Researcher: This site mixes greasy helical surface with charged and polar side chains, so a binder has to cover the one without stranding the other. The target is a LysR family transcriptional regulator from Pseudomonadota, possibly a single domain of it, and the binder is a nanobody, numbered sequentially along its chain.

Target sequence: MSLTLRQVRYFVATAEIGQISQAAIHLNISQSAVTTAIKELEGMLGTLLFQRSAQGMSLTEAGRHFLNRAYVILRSVDDALNSPQA

Starting nanobody: QVQLQESGGGLVQPGGSLRLSCAASGRTSGVSPIGWFRQAPGKGREFVASIVMEIDYTDYTDSVKGRFTISRDNAKNTMYLQMNNLKPEDTATYYCARIFIYGLTIKRLEYDHWGQGTQVTVSS

Backbone model:
């Protein structure tokens, strides 16, 4: 199983929005698609990235660390797609 | 809902410094990236710098790297943009806004409300 940009985007959206249901709405996908992507990431990393609560999702310590790396990944993609010069 | 208010602009000579403030009020659920943008007359808004208040992540556009520093004061719920070695091309109205990085460049502006901004003028 390999890391995908889809998984990174769904993870970041969940972190920024704070609720899976609202992240799914913003991403225009099902809640199960968001949950699956996060579970795949957690499986690859061998740790939980979120803690569930009655109020929503919050990051674990590992989740905060991975979020920093996720932003670097997404910004590198943005730079690659929007750089007019080589 | 988060409300953001910019301040700290002014008139400075080339090589001068200014510190802009972005005061936040209200609540967010989740992690809140906040960014600085600027708009010169007759041009579109461009990204300057961003900070994610909840983690150690900052980002800068190339033209300001090494001159501008973004920081935060969590007790005051305020983000700062320290601008050093200012140049005439830095002249613009500066805005802060909540951004959403998961949407890449296209979507981050759809969810932001723009304030009045704060004017920075760099001239001799």
């Amino acid at each position: 199983m390999s890391l995908t940009l889809r998984q990174v985007r769904y993870f970041v959206a969940t972190a920024e929005i704070g609720q899976i249901s609202q992240a799914a709405i913003h991403l225009n996908i099902s809640q199960s698609a968001v949950t699956t992507a996060i579970k795949e990431l957690e499986g690859m990393l061998g740790t939980l990235l979120f803690q569930r609560s009655a109020q929503g999702m919050s990051l674990t310590e590992a989740g905060r660390h991975f979020l920093n790396r996720a932003y670097v990944i997404l910004r590198s993609v943005d730079d690659a797609l929007n750089s007019p010069q080589a | 809902q988060v409300q953001l208010q910019e301040s700290g602009g002014g008139l400075v000579q080339p090589g001068g410094s200014l510190r802009l403030s972005c005061a936040a009020s209200g609540r967010t659920s989740g992690v809140s990236p906040i960014g600085w943008f600027r708009q010169a007359p007759g041009k579109g808004r461009e990204f300057v710098a961003s900070i994610v208040m909840e983690i150690d992540y900052t980002d800068y556009t190339d033209s300001v790297k090494g001159r501008f520093t973004i920081s935060r004061d969590n007790a005051k719920n305020t983000m700062y943009l320290q601008m050093n070695n200012l140049k005439p091309e830095d002249t613009a109205t500066y805005y802060c806004a909540r951004i959403f990085i998961y949407g890449l460049t296209i979507k981050r502006l759809e969810y932001d409300h723009w304030g009045q901004g704060t004017q920075v003028t760099v001239s001799s």

Modeller: All structures and binding effects here are computed, and none is measured. Each step is compared with the reference, the best design so far.

Researcher: I'm thinking about Ile55 to Val with Lys107 to Arg in the binder. Worth it?

Modeller: Probably, yes. A gain in binding is predicted. In CDR2, Val55 keeps isoleucine's contacts with target Arg64, Leu67, Asn68 and Tyr71 and adds a backbone hydrogen bond to Asn68. The shorter side chain may let the loop settle closer. Position 107 in CDR3 has no lasting contact either way, but the mutations aren't tested apart. Both enter the reference.

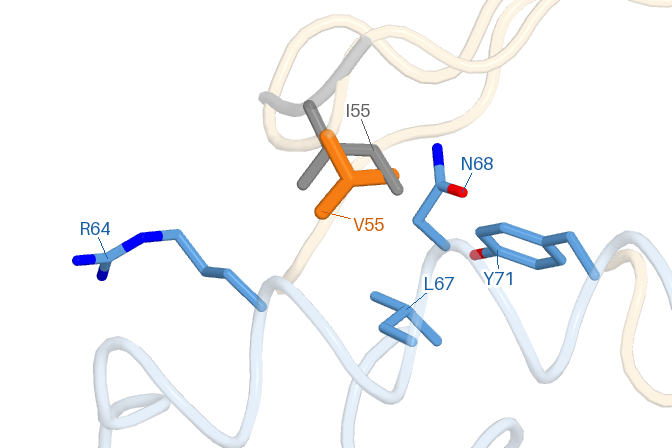
Ile55 to Val beside target Arg64, Leu67, Asn68 and Tyr71, with the old side chain gray, the new one orange and target residues blue. Only one of the repeated predictions is pictured each time, with dashes for its possible hydrogen bonds; some don't hold up in repeat predictions, and the text doesn't count them.

Researcher: Gly30 to Asn with Val55 to Lys: good idea or bad idea?

Modeller: Bad idea; predicted binding drops sharply, and no reliable pose emerges. Gly30 in CDR1 only skims target Ala15 through Gly18, where a side chain might not fit. Lys55 would bring a long, positive group near target Arg64. Either could be responsible, and neither is kept.

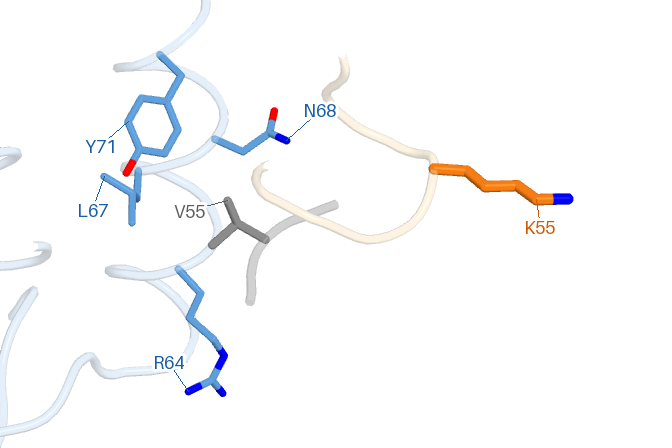
Val55 to Lys, overlaid on the earlier pose, with target Arg64, Leu67, Asn68 and Tyr71.

Researcher: Predict the consequence of Arg108 to Leu for target engagement.

Modeller: Probably no change. Neither residue holds a contact with the target from this CDR3 position, so removing the charge seems to matter little. The reference keeps Arg108.

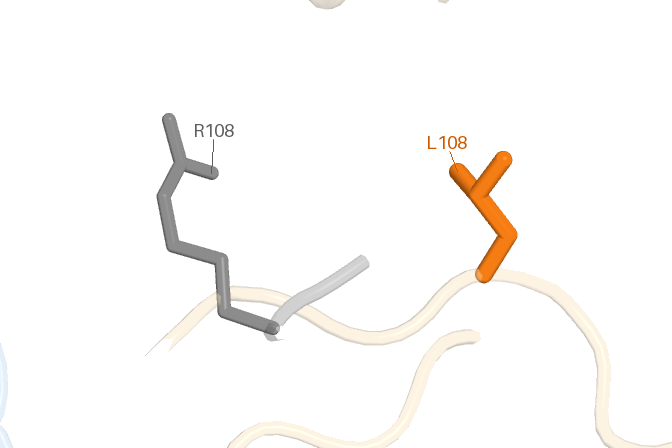
Arg108 to Leu, with the old binder overlaid on the new pose and no target residue near enough to draw.

Researcher: Would one anticipate Val31 to Asp binding less well than the reference?

Modeller: Yes, much weaker binding is anticipated. Val31 in CDR1 rests against target Ala15 and Leu67, and its backbone hydrogen-bonds to that of Ala15. Aspartate keeps the bond but loses the packing, and a carboxylate is probably a poor match for that nonpolar patch. Framework Lys65 also comes near the like-charged target Arg75. Valine stays.

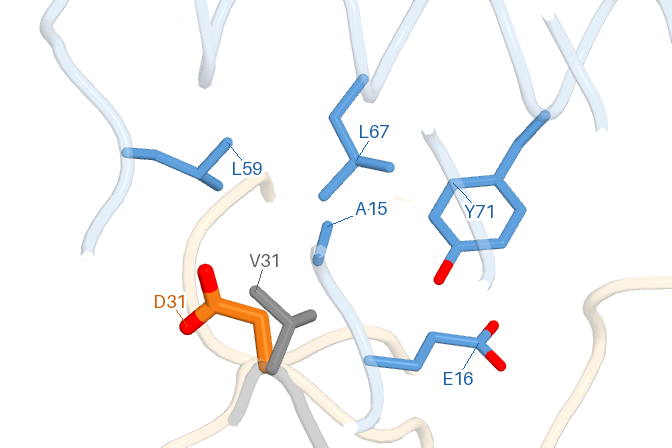
Val31 to Asp with target Ala15, Glu16, Leu59, Leu67 and Tyr71.

Researcher: Characterise the effect of Met53 to Trp with Leu104 to Arg.

Modeller: Favourable: predicted binding improves. Position 53 in CDR2 has no persistent target contact before or after. In CDR3, Leu104 grazes target Leu74 and Asp78, while Arg104 grazes Arg9 and Asp78. Attraction to Asp78 might help, but such faint contacts don't really explain the gain. Both mutations are carried forward.

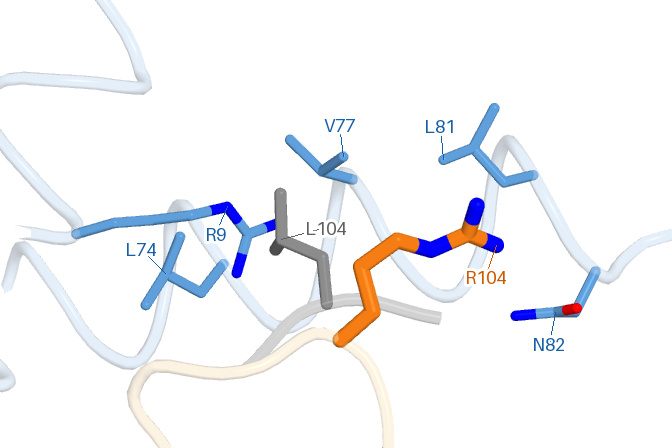
Leu104 to Arg with target Arg9, Leu74, Val77, Leu81 and Asn82.

Researcher: Is Asp59 to Ser worth making?

Modeller: Probably not; binding is predicted to fall steeply, with no dependable pose. Asp59 in CDR2 lies against target Arg75 and forms a salt bridge with it. Serine is shorter and uncharged, so the loss of that pairing is the likely cause. Aspartate stays.

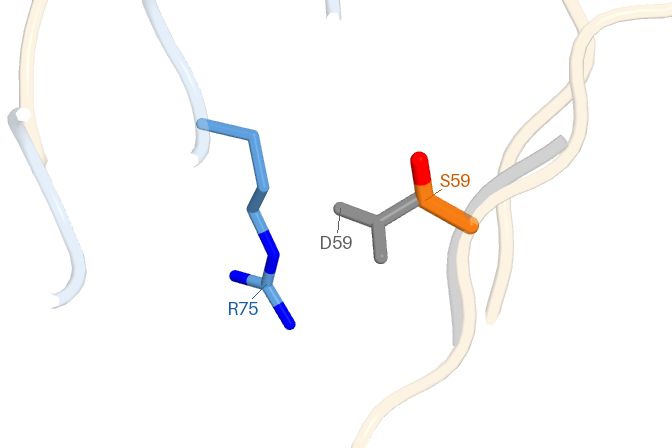
Asp59 to Ser, overlaid on the earlier pose, with target Arg75.

Researcher: Good idea or bad idea, Val52 to Trp?

Modeller: Bad idea; expected affinity drops a long way, and the complex can't be placed with confidence. Val52 in CDR2 sits against target Tyr71, as do binder residues 55, 57 and 101. An indole is probably too bulky for that crowded spot, so it isn't adopted.

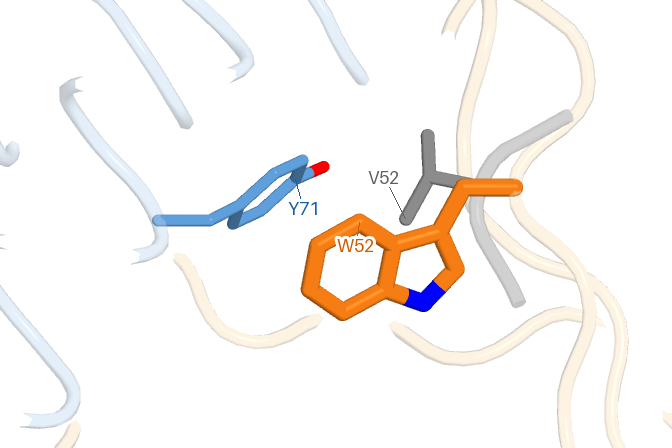
Val52 to Trp beside target Tyr71.

Researcher: What do you predict for engagement with Ser29 to Ala and Tyr57 to Asp?

Modeller: Probably far weaker engagement, and the pose is uncertain. Ser29 in CDR1 hydrogen-bonds to the backbone of target Ile17, and Tyr57 in CDR2 covers target Tyr71 and Val72. The pair removes a hydroxyl from one place and swaps a broad ring for a small charge in the other, so the blame can't be divided. Both are dropped.

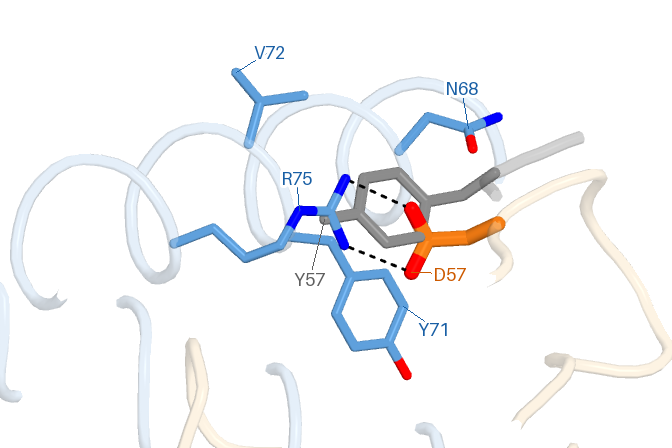
Tyr57 to Asp with target Asn68, Tyr71, Val72 and Arg75.

Researcher: Should we expect Val31 to Arg with Arg98 to Tyr to bind less well?

Modeller: Yes, considerably weaker binding is expected. Arg31 gives up valine's contacts with target Ala15 and Leu67, lying instead along Glu16 and Gly18 and hydrogen-bonding to the Met57 backbone. In CDR3, Tyr98 loses the bond Arg98 makes to the target Glu16 backbone. Binder Phe100 picks up target His26, but Val55 loses its bond to Asn68. The new contacts apparently don't repay the old, and the reference stands.

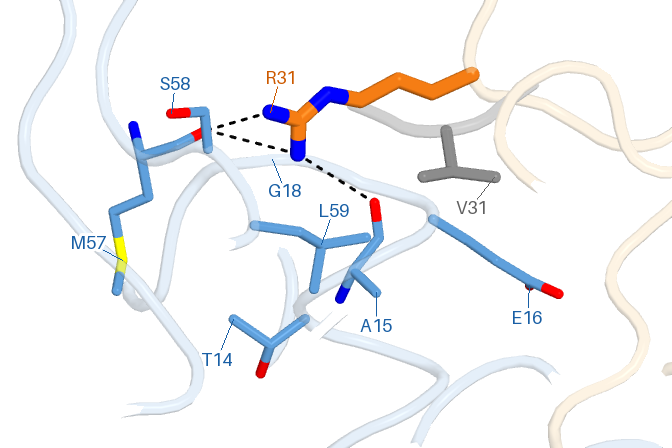
Val31 to Arg with target Ala15, Glu16, Gly18, Met57 and their neighbours.

Researcher: How would you characterise Val31 to Phe with Arg104 to Lys?

Modeller: Very unfavourable: modelled binding suffers badly. Phe31 retains the backbone bond to target Ala15, but its ring lies against Leu59 instead of Ala15 and Leu67. Lys104 still brushes target Arg9 but no longer Asp78. The ring may be too big for valine's niche, though either mutation could contribute. Neither goes forward.

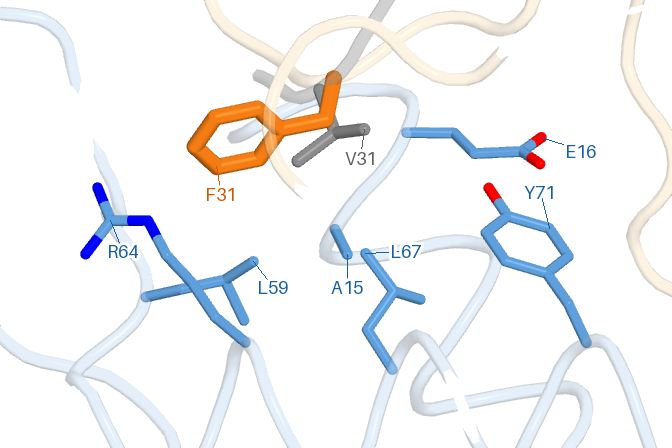
Val31 to Phe with target Ala15, Glu16, Leu59, Arg64, Leu67 and Tyr71.

Researcher: I'm considering Val52 to Met with Asp59 to Glu. Worth it?

Modeller: Probably not; a large loss is predicted, without a trustworthy pose. Methionine could crowd target Tyr71, and glutamate, while still negative, could sit badly for the salt bridge to target Arg75. Both lengthen a side chain at an existing contact, and their effects can't be separated. The reference is unchanged.

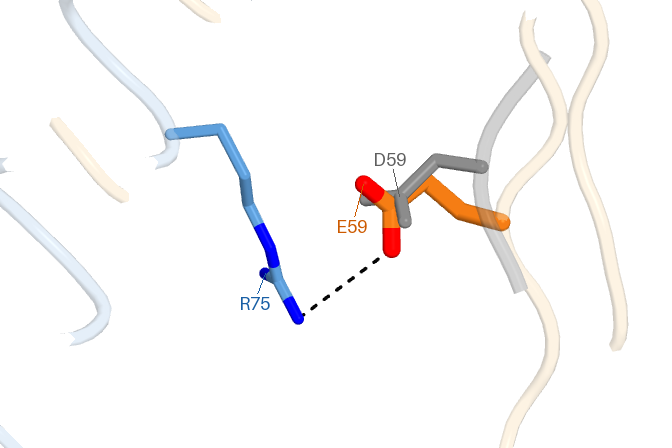
Asp59 to Glu beside target Arg75.

Researcher: And Val31 to Leu, good idea or bad?

Modeller: Bad idea; predicted binding drops, though less than with the other changes here. Leu31 makes backbone hydrogen bonds and packing contacts with both target Ala15 and Glu16, yet loses Leu67. Asp, Arg and Phe also lose Leu67, which suggests that valine's compact shape matters as well as its greasiness. Val31 remains.

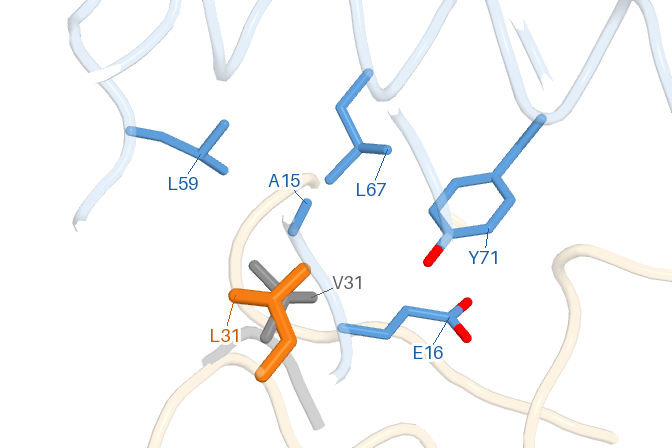
Val31 to Leu with target Ala15, Glu16, Leu59, Leu67 and Tyr71.

Researcher: Predict what Ile101 to Leu does to engagement.

Modeller: Probably stronger engagement. Both isomers at this CDR3 position make a backbone hydrogen bond to target Glu16 and lean on Tyr71, so the contacts don't explain the gain. Moving the branch away from the backbone may ease the fit against the ring. Leu101 joins the reference.

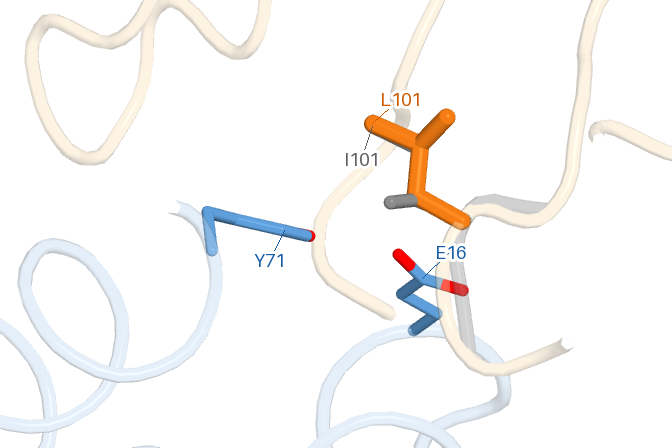
Ile101 to Leu with target Glu16 and Tyr71.

Researcher: Would one anticipate poorer binding from Glu54 to Trp with Arg104 to Met?

Modeller: Yes, far poorer binding is anticipated. Position 54 in CDR2 only brushes target Arg64 either way, but tryptophan removes a complementary charge. Met104 settles against target Arg9, giving up arginine's light touch on Asp78 and Leu81, and binder Val55 loses its bond to target Asn68. Lost charge attraction or a shifted CDR2 could account for it. Neither mutation is retained.

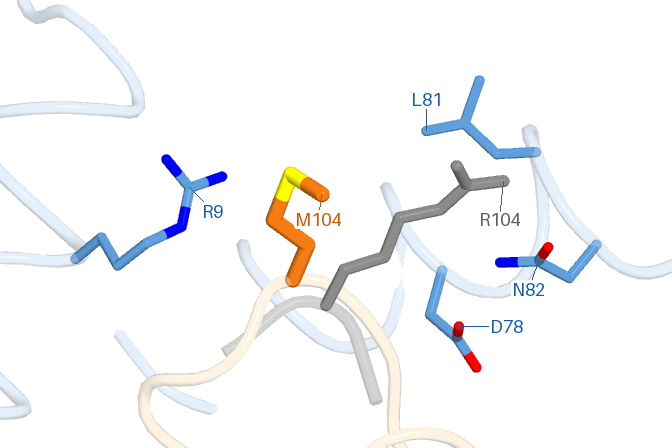
Arg104 to Met with target Arg9, Asp78, Leu81 and Asn82.

Researcher: Characterise Ser29 to Ala with Val55 to Thr.

Modeller: Strongly unfavourable: computed binding suffers. Ala29 loses the hydrogen bond to target Ile17. Thr55 still meets target Leu67 and Asn68, but loses Arg64, Tyr71 and the backbone bond to Asn68. Threonine has valine's shape with a hydroxyl replacing a methyl, so polarity may be unwelcome here, although Ala29 could share the blame. Both are set aside.

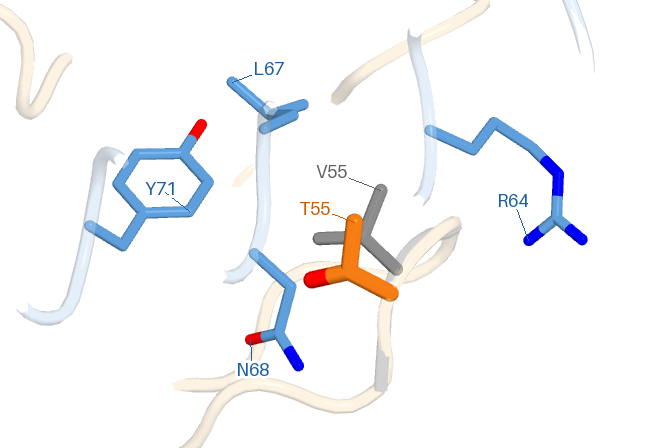
Val55 to Thr with target Arg64, Leu67, Asn68 and Tyr71.

Researcher: Would Tyr57 to His be worth it?

Modeller: Probably not; binding is predicted to fall a great deal. His57 still touches target Tyr71, and binder Tyr102 gains a hydrogen bond to target His26 while binder Thr105 meets Asp78. However, Val55 loses its bond to target Asn68. The smaller, more polar ring may support CDR2 less well. Tyrosine stays.

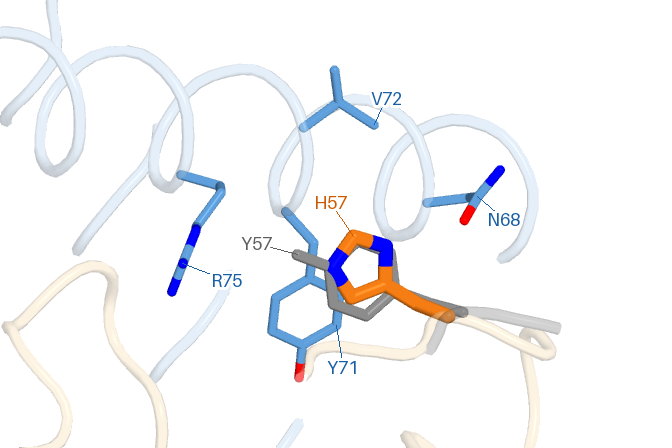
Tyr57 to His with target Asn68, Tyr71, Val72 and Arg75.

Researcher: Tyr57 to Glu: good idea or bad idea?

Modeller: Bad idea; predicted affinity plunges, and no convincing pose remains. Glutamate can't offer target Tyr71 an aromatic face, and nearby Arg75 apparently doesn't compensate. Together with the Asp and His variants, this points to a need for a large, mostly nonpolar ring. The mutation isn't kept.

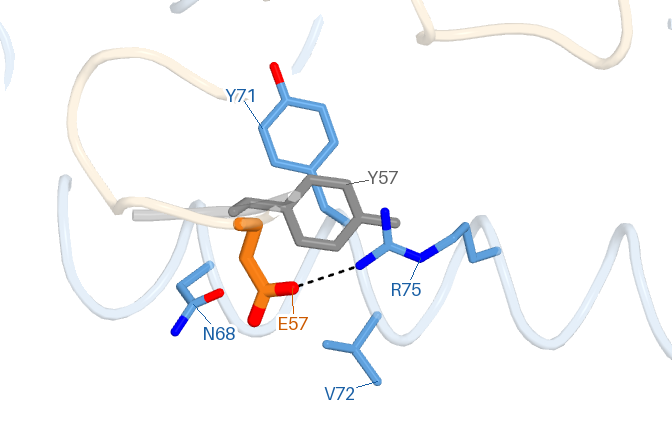
Tyr57 to Glu with target Asn68, Tyr71, Val72 and Arg75.

Researcher: Which design comes out best?

Modeller: The one carrying Met53 to Trp, Ile55 to Val, Ile101 to Leu, Leu104 to Arg and Lys107 to Arg. It is predicted to bind far better than the start, with a confidently modelled interface, even though its Lys65 lies near target Arg75.

Its sequence is: QVQLQESGGGLVQPGGSLRLSCAASGRTSGVSPIGWFRQAPGKGREFVASIVWEVDYTDYTDSVKGRFTISRDNAKNTMYLQMNNLKPEDTATYYCARIFLYGRTIRRLEYDHWGQGTQVTVSS

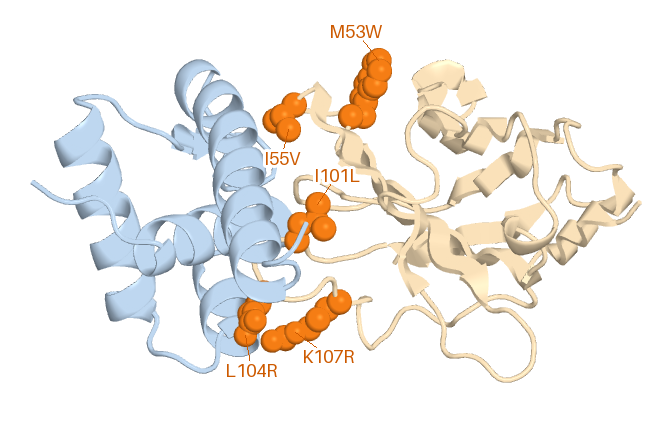
The whole final complex, with the target pale blue, the binder pale orange and side chains that differ from the start as orange spheres.

Researcher: So what does this target want from a binder?

Modeller: The predictions favour a close, mostly nonpolar fit around target Tyr71, from binder Val52, Val55, Tyr57 and Leu101. They also favour a compact Val31 against target Ala15 and Leu67, and a short acid, Asp59, paired with target Arg75.

Hydrogen bonds surround that core, from binder Ser29 to target Ile17, Val55 and Asp56 to Asn68, Leu101 to Glu16, and Tyr102 and Gly103 to Arg9. Binder Pro33 rests on target Glu16, and Tyr102 covers target Val12, Ala13 and Leu27, though neither is varied here.

In the binder, the predictions argue against extra bulk at 31 or 52, charge at 31, smaller polar residues at 57, and removing the acid at 59. Polar side chains at 55 and losing Ser29 or Arg104 also look risky, but that evidence comes only from paired mutations. New contacts at the rim don't appear to make up for disturbing the core.